# Varying a nanobody against HigA

The target was killer suppression protein HigA, from Enterobacterales: MHNANENLGEKLASKLRARLSDITVADNILALPVGSPEVCFEEGEECITITLLGDKKMGFVCGNTIQPKNQDNTIDWSQVSRIRLVFIGDVK

The starting nanobody, numbered sequentially like the target, was: EVQLLESGGGLVQPGGSLRLSCAASGFSISKYFMSWVRQAPGKGPEWVSGINVGDGSTYYADSVKGRFTISRDNSKNTLYLQMNSLRAEDTAVYYCAKPEILLRSGDAFAYRGQGTLVTVSS

Predicted starting complex, target first:
């Protein structure tokens, strides 16, 4: 592993652009073939994490004005059309 | 309409300081992971700093840690970058960015403004 993870800013900007580009053409953020997308719940807020570099991840929430929901009240990510990046950092 | 307007760039000597501002309109900066990105001549964009939604925790590229401070004023919808101990390698056009993405569109929404030029030269 490169200690270049500590020079995260240069690699982060490049990875940010690459992952954002990948996401913009995706039908469903959970089906993204890169970045190991996972559902997370942070203080009751449902989110998706996408891996950027090592332990650094992006956290996204649904940005739709009306959040599409499954019957169990979780987000139906297959119908989400807009996401908001809310977090970059190490995941605990 | 989303707009980002960077300002505060200029010519400064090594060791000097500048404060950049980014006036945002059309959205609330408090709802996004707002970032500063810079692009030096002939190089690709470099992420400089970001500020998380909520608690406002901050992140910095190693090249600027200890010298740059990101902050925001939500009541003015304005993002700031305080740059101290400037070096020649900090010379770049600086942009603020809003990373909101429209899926299925092919439209990457790391919106950034026109940029503000910072030149560090003796």
């Amino acid at each position: 592993m490169h200690n270049a993870n500590e020079n995260l800013g240069e690699k982060l900007a490049s990875k940010l652009r690459a992952r954002l580009s990948d996401i913009t053409v995706a039908d469903n953020i959970l089906a993204l073939p890169v970045g190991s997308p996972e559902v997370c719940f942070e203080e009751g807020e449902e989110c998706i994490t996408i891996t950027l570099l090592g332990d650094k991840k992006m956290g996204f929430v649904c940005g739709n004005t009306i959040q599409p929901k499954n019957q169990d009240n979780t987000i139906d990510w297959s119908q989400v059309s807009r996401i908001r990046l809310v977090f970059i950092g190490d995941v605990k | 309409e989303v707009q980002l307007l960077e300002s505060g760039g200029g010519l400064v000597q090594p060791g000097g300081s500048l404060r950049l501002s980014c006036a945002a309109s059309g959205f609330s900066i408090s709802k996004y992971f707002m970032s500063w990105v810079r692009q030096a001549p002939g190089k690709g964009p470099e992420w400089v700093s970001g500020i998380n939604v909520g608690d406002g925790s901050t992140y910095y590229a190693d090249s600027v840690k200890g010298r740059f401070t990101i902050s925001r004023d939500n009541s003015k919808n304005t993002l700031y970058l305080q740059m101290n101990s400037l070096r020649a390698e900090d010379t770049a056009v600086y942009y603020c960015a809003k990373p909101e993405i429209l899926l299925r569109s092919g439209d990457a929404f790391a919106y950034r403004g026109q940029g503000t030029l910072v030149t560090v030269s003796s």

All structures and shifts in binding were computed, and none was checked by experiment.

## The CDR loops

Round 1 made the nanobody mutations V53->M/R104->H, which were predicted to be tolerated, with no real change in binding. In CDR2, methionine still lay against the target's V86 but lost the backbone hydrogen bond to it. In CDR3, histidine kept hydrogen bonds to the target's T24 and D27 while giving up the one to A26. The starting design remained the template, the best design so far and the basis for the next round.

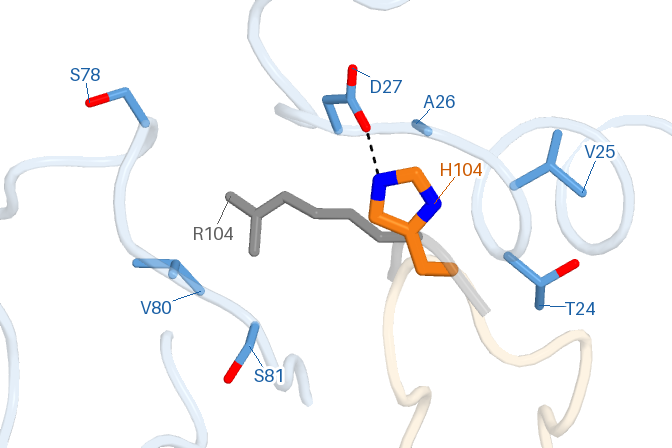
R104->H near target T24, A26 and D27, with the old side chain in gray, the new one in orange and target residues in blue. The close-ups each come from a single predicted structure, whose polar contacts are dashed; the discussion ignores those that don't recur across predictions.

In round 2, I101->V/L103->F scored about level with the template and was not kept. Phenylalanine reached further than leucine, adding the target's A26 to I29 loop, V80 and R82. The shorter valine lost its packing against target L20, T24, F60 and I83, so the effects may have cancelled.

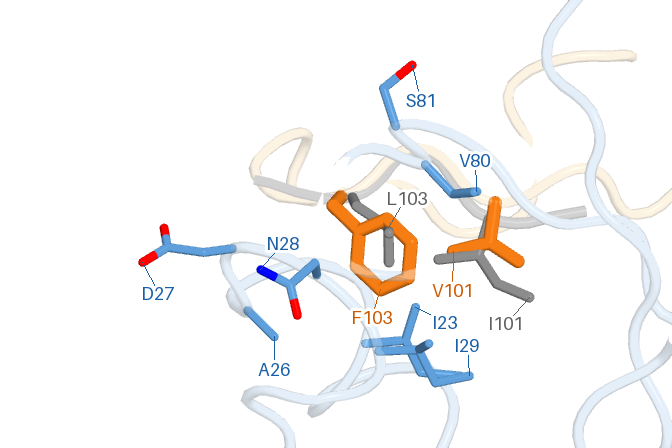
L103->F and I101->V beside target I23, A26 to I29, V80 and S81.

Round 3 tried Y32->R/N52->Q, and predicted binding hardly moved, leaving the template in place. Arginine rested against the target's R84 as tyrosine had, despite their shared positive charge. Glutamine shifted its packing from target F87 to I88 and preserved the hydrogen bond to the I88 backbone, which suggests that either amide could serve.

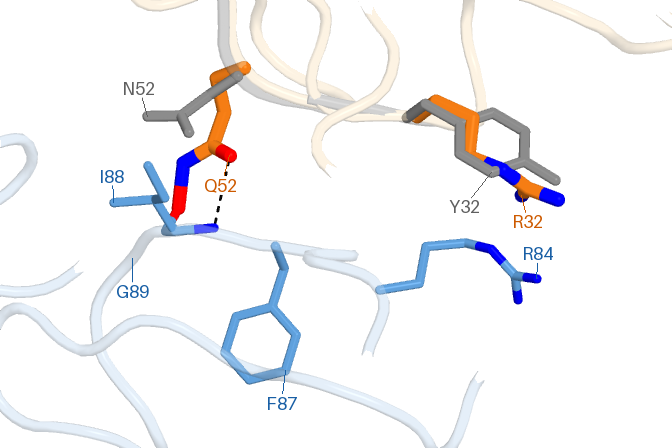
N52->Q and Y32->R near target R84, F87 and I88, with the old binder laid onto the new pose.

## CDR3 around the target's R82 and T24

Round 4, L102->E/R104->G, was predicted to strengthen binding, and both mutations entered the template. Leucine had only leaned on the target's R82, whereas glutamate added a salt bridge. Glycine gave up contact with target D27 but retained the backbone hydrogen bonds to T24 and A26. The new charge pair is a plausible source of the gain, although neither mutation was tested alone.

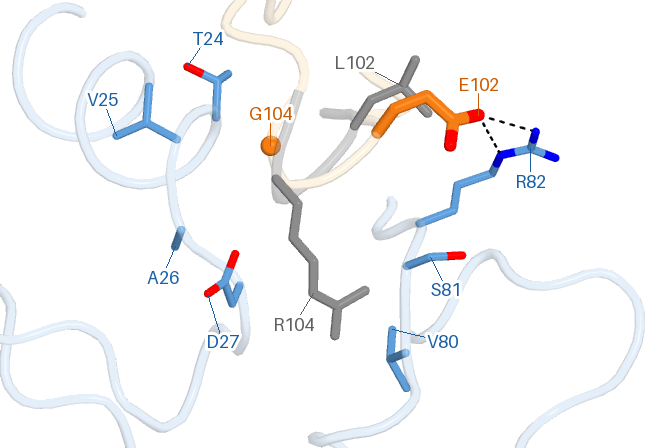
R104->G and L102->E with target T24 to D27 and R82.

G106->I/D107->N, in round 5, brought a large predicted loss. Glycine's backbone had hydrogen-bonded to the target's T24, which isoleucine only grazed, while binder position 107 had little contact before or after. Glycine can adopt backbone angles that other residues resist, and the loop may have needed that freedom.

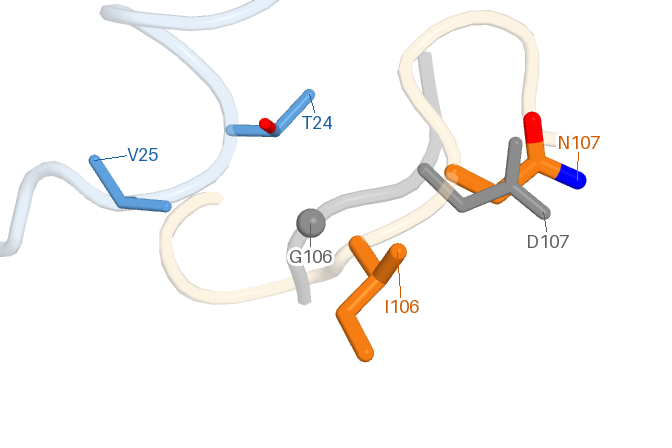
G106->I and D107->N next to target T24 and V25.

Round 6 paired N52->S/E102->G and scored far below the template. Serine still hydrogen-bonded to the backbone of target I88 but no longer packed against F87, and glycine removed the salt bridge to target R82. Either loss could have mattered.

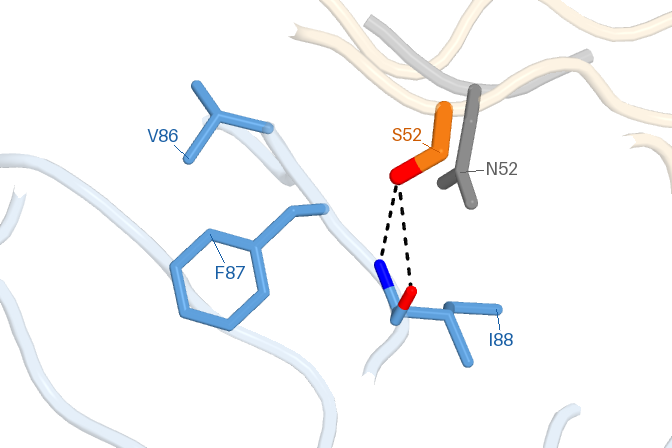
N52->S beside target V86, F87 and I88.

In round 7, E100->R/E102->D was predicted to destabilize the complex severely. Aspartate maintained the salt bridge to the target's R82, but the binder's new R100 put a positive charge beside that same residue. Repulsion is the likelier explanation, though the shorter acid may have contributed.

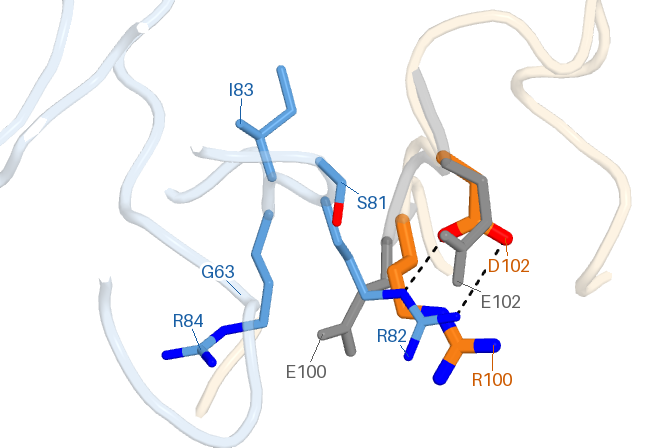
E100->R and E102->D around target S81 to R84.

## CDR2 and the target's I88

Round 8 introduced N52->W/Y59->N, which was predicted to weaken binding greatly. Both original binder residues had hydrogen-bonded to the backbone of target I88, and neither replacement did. Tryptophan lay against target L16 and I88, while asparagine only brushed A13 and R17. Added bulk apparently could not replace well-placed polar groups.

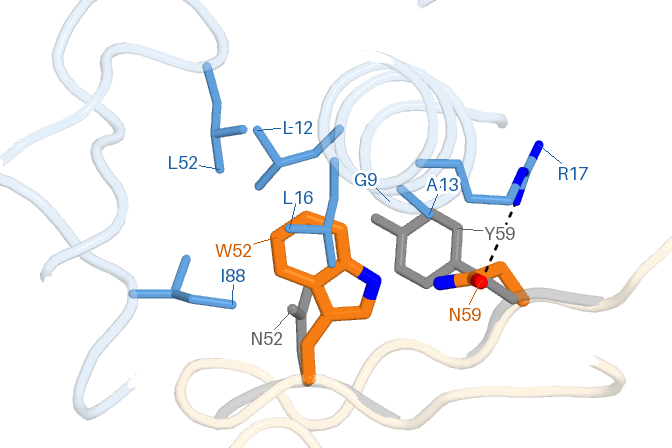
N52->W and Y59->N near target A13, L16, R17 and I88, with the old binder superimposed on the new pose.

## CDR3 along the target's L20 to T24 helix

For round 9, G104->V/A108->D, the result was a large predicted loss. Valine touched target D27, but the backbone bond to A26 disappeared, as did the one between binder S105 and target T24. Aspartate traded alanine's contact with target L20 for T24. A distorted turn and a charge near a nonpolar patch were both possible costs.

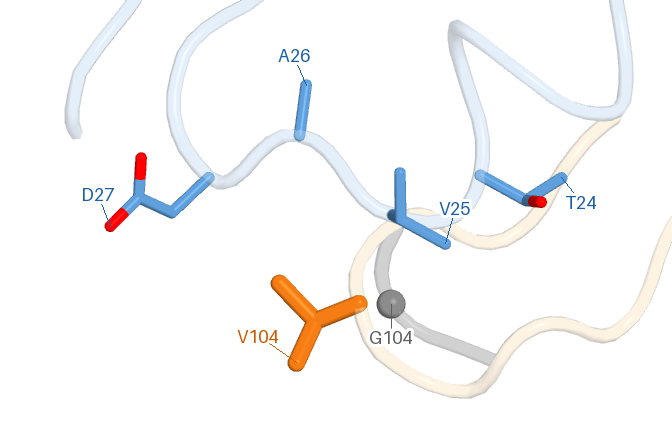
G104->V alongside target T24 to D27.

Round 10 tested E100->S/A108->Y and was predicted to be very damaging. Serine lost glutamate's contact with the target's R82 and found no lasting substitute. Tyrosine covered target L20 and T24, but the binder's neighbouring F109 came away from L20, so the larger ring may have displaced useful packing.

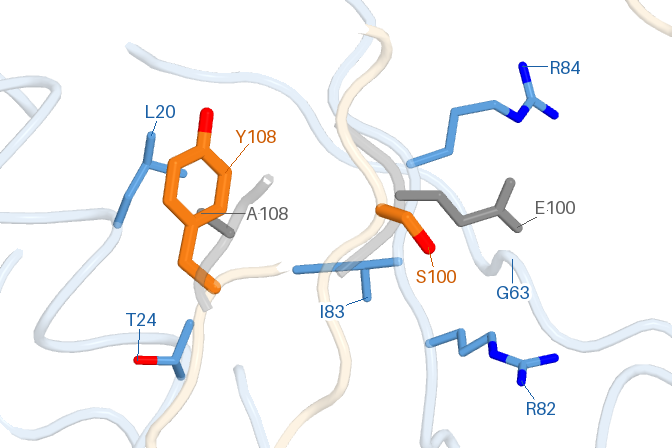
A108->Y and E100->S with target L20, T24, R82 and R84.

K31->T/I101->V scored below the template in round 11. Binder position 31 stayed at the fringe of the interface, and valine kept isoleucine's packing against target I23 and T24 and its backbone bond to I83. The contacts did not explain this loss.

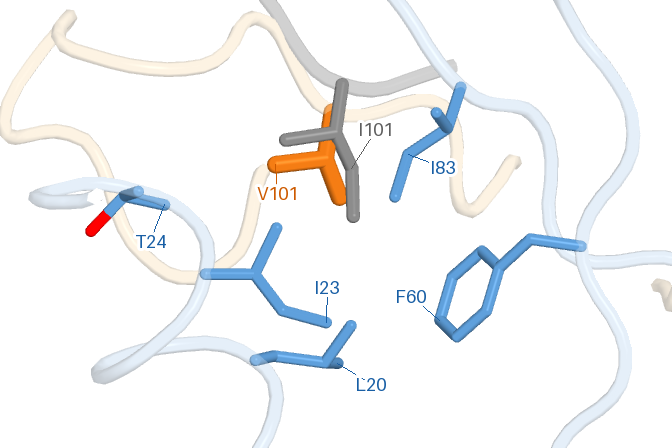
I101->V among target L20, I23, T24, F60 and I83.

Round 12, Y59->M/G106->N, was predicted to weaken binding. Methionine touched the target's K56 and I88 but could not make tyrosine's hydrogen bond to the I88 backbone. Asparagine, like isoleucine in round 5, lost the backbone bond to target T24, consistent with a preference for glycine there.

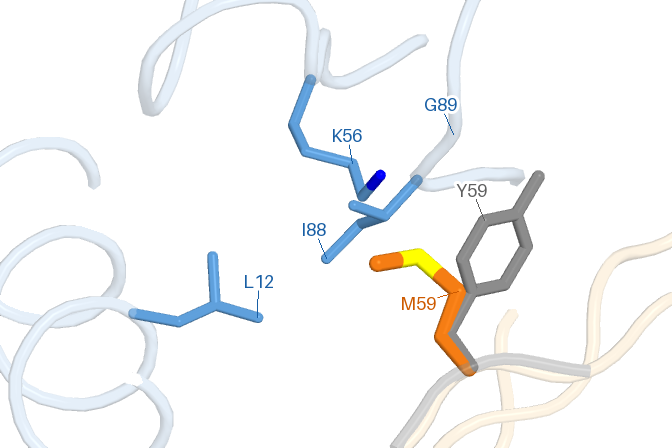
Y59->M near target L12, K56 and I88, with the old binder overlaid on the new pose.

## Along the target's R82 to G89 strand

Round 13 made Y32->V/V53->T, a predicted gain that became the new template. Valine still packed against the target's R84, without tyrosine's hydrogen bond, and threonine let go of target V86. Those losses did not explain the improvement. However, the binder's P99 and E100 now packed against R84, so removing the ring may have given CDR3 better access to it.

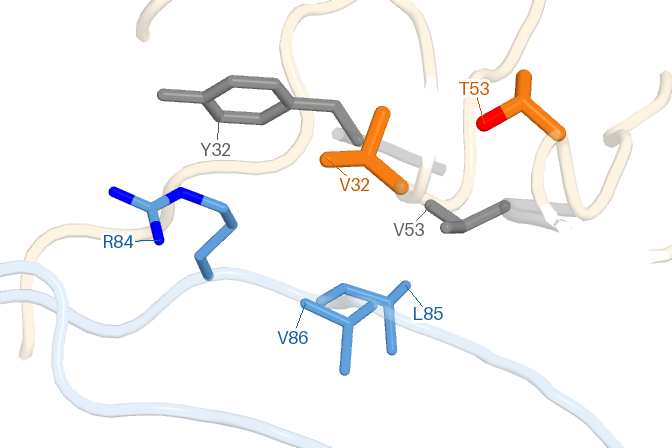
Y32->V and V53->T beside target R84, L85 and V86.

In round 14, P99->I/I101->V was predicted to be tolerated without benefit, and the template stood. The binder's I99 kept the backbone bond to target L85 and exchanged contact with R84 for L20. Its V101 packed against target I23 and T24 in place of F60 and I83, making this look like an even trade.

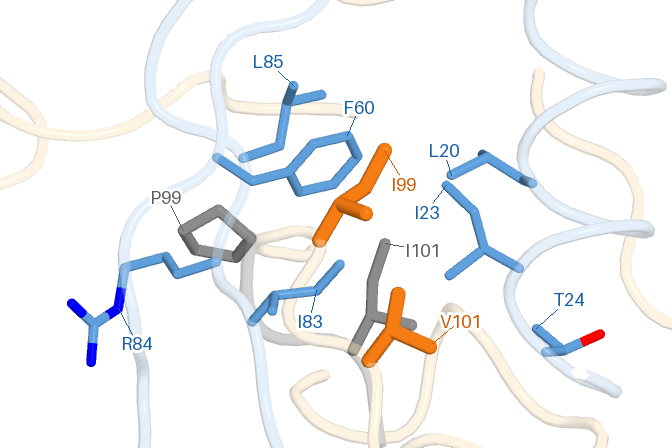
I101->V and P99->I with target L20, I23, F60, I83 and L85.

N52->Y/A108->E, the pair in round 15, scored far below the template. Tyrosine hydrogen-bonded to the backbone of target V86 instead of I88, and binder F33 lost its backbone bond to target L85. Glutamate lay against target L20 and T24, while binder F109 left L20. Both sites seemed poorly suited to these larger residues, though their effects could not be separated.

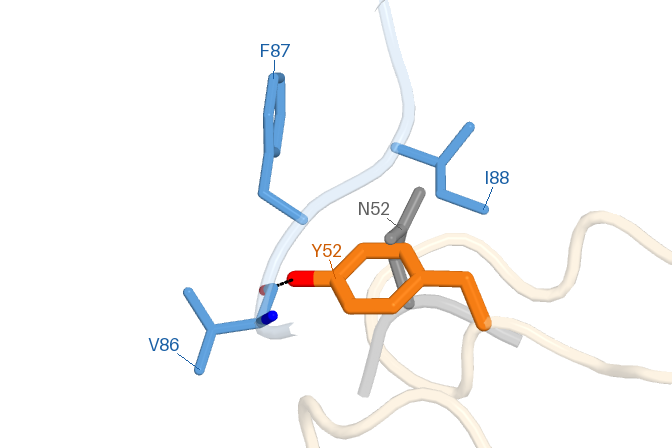
N52->Y against target V86, F87 and I88.

Round 16 tried E100->W/L103->Q, which was predicted to destabilize the complex. Tryptophan stayed against the target's R82 and R84 but could not form glutamate's salt bridges with them. Glutamine gained hydrogen bonds to the backbones of target I23 and I29 and lost contact with I83. The new bonds apparently did not repay the lost charge pairing and nonpolar packing.

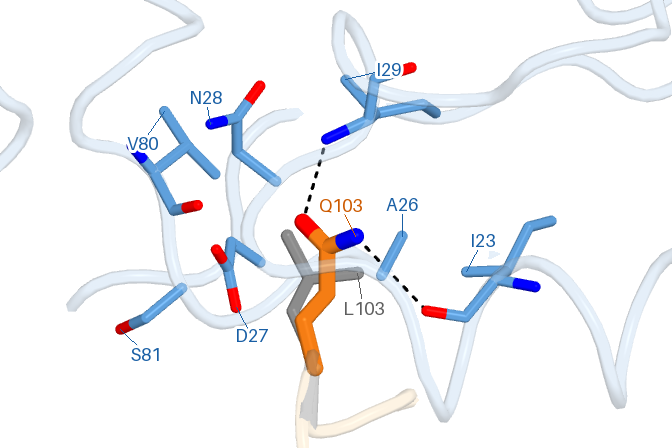
L103->Q near target I23, N28, I29 and S81.

With E102->W/G104->V, round 17 produced a large predicted loss. Tryptophan touched target R82 without a salt bridge. Valine added contact with target D27 and this time preserved the backbone bonds to T24 and A26. That points toward the missing charge, although valine may also have strained the turn.

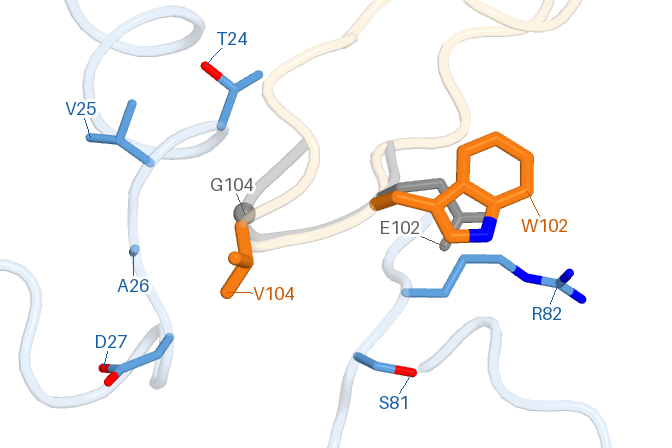
G104->V and E102->W with target T24 to D27 and R82.

## The nonpolar surface between helix and strand

Round 18 combined P99->F/L103->F, was predicted to be advantageous, and supplied the next template. The binder's F99 spanned target L20 and L85, giving up proline's contact with R84. Its F103 held on to target I23, S81 and I83 while extending over A26 to I29, and both positions kept their backbone bonds. Broader packing probably helped, but F103 had brought no net gain alongside I101->V in round 2, so neither ring could take sole credit.

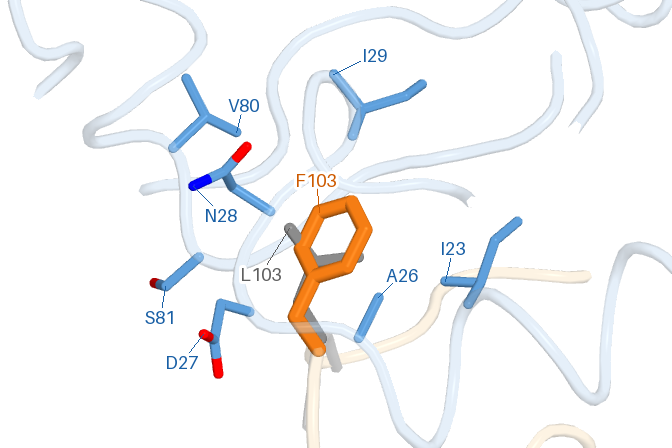
L103->F beside target I23, A26 to I29 and S81.

In round 19, V32->D/I101->W was predicted to weaken binding sharply. Binder position 32 made only glancing contact either way. Tryptophan reached target F60 and L85, but binder F99 came off target L20 and binder E100 stopped packing against target R82. The bulky ring may have crowded its neighbours.

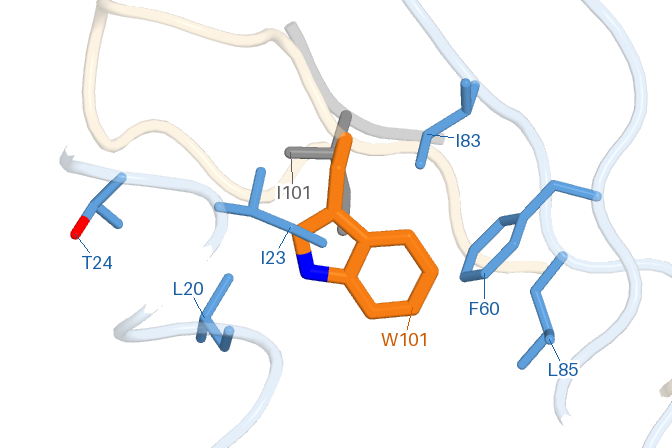
I101->W among target L20, I23, F60, I83 and L85.

## The whole interface

The best design came from round 18 and scored far above the start, with a confidently modelled interface. It carried Y32->V/V53->T/P99->F/L102->E/L103->F/R104->G.

Its sequence was: EVQLLESGGGLVQPGGSLRLSCAASGFSISKVFMSWVRQAPGKGPEWVSGINTGDGSTYYADSVKGRFTISRDNSKNTLYLQMNSLRAEDTAVYYCAKFEIEFGSGDAFAYRGQGTLVTVSS

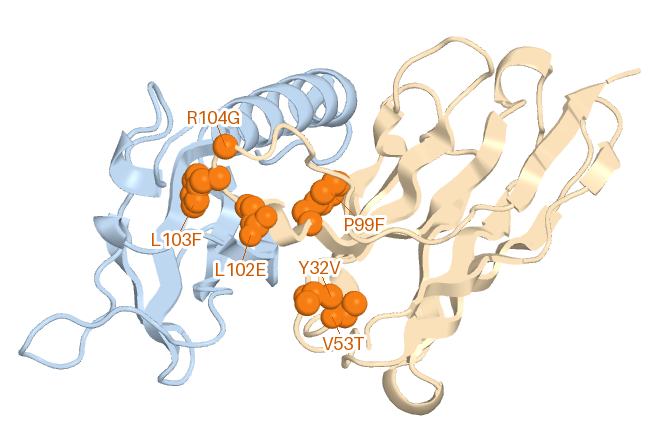
The final complex, with the target in pale blue, the binder in pale orange and side chains that differ from the start as orange spheres.

Because mutations came in pairs, the preferences of single positions remain inferences. Overall, the predictions favored a CDR3 whose backbone hydrogen-bonded to the target's S81, I83 and L85 while its side chains alternated between nonpolar and acidic. Phenylalanines at binder positions 99 and 103, with isoleucine at 101, covered the target's L20, I23, I29 and L85. Between them, glutamates at 100 and 102 paired with the target's R82, with E100 also reaching target R84. Glycines at binder positions 104 and 106 suited the turn against target T24.

Outside CDR3, the favored design kept the binder's aromatic F33 on the target's strand and W47 on its helix, with an amide at binder position 52 and tyrosine at 59 bonding to the backbone of target I88. On the binder, the predictions argued against removing either glutamate, replacing the turn's glycines, placing large rings at 52 or 101, and exchanging the small A108 for an acidic or bulky residue.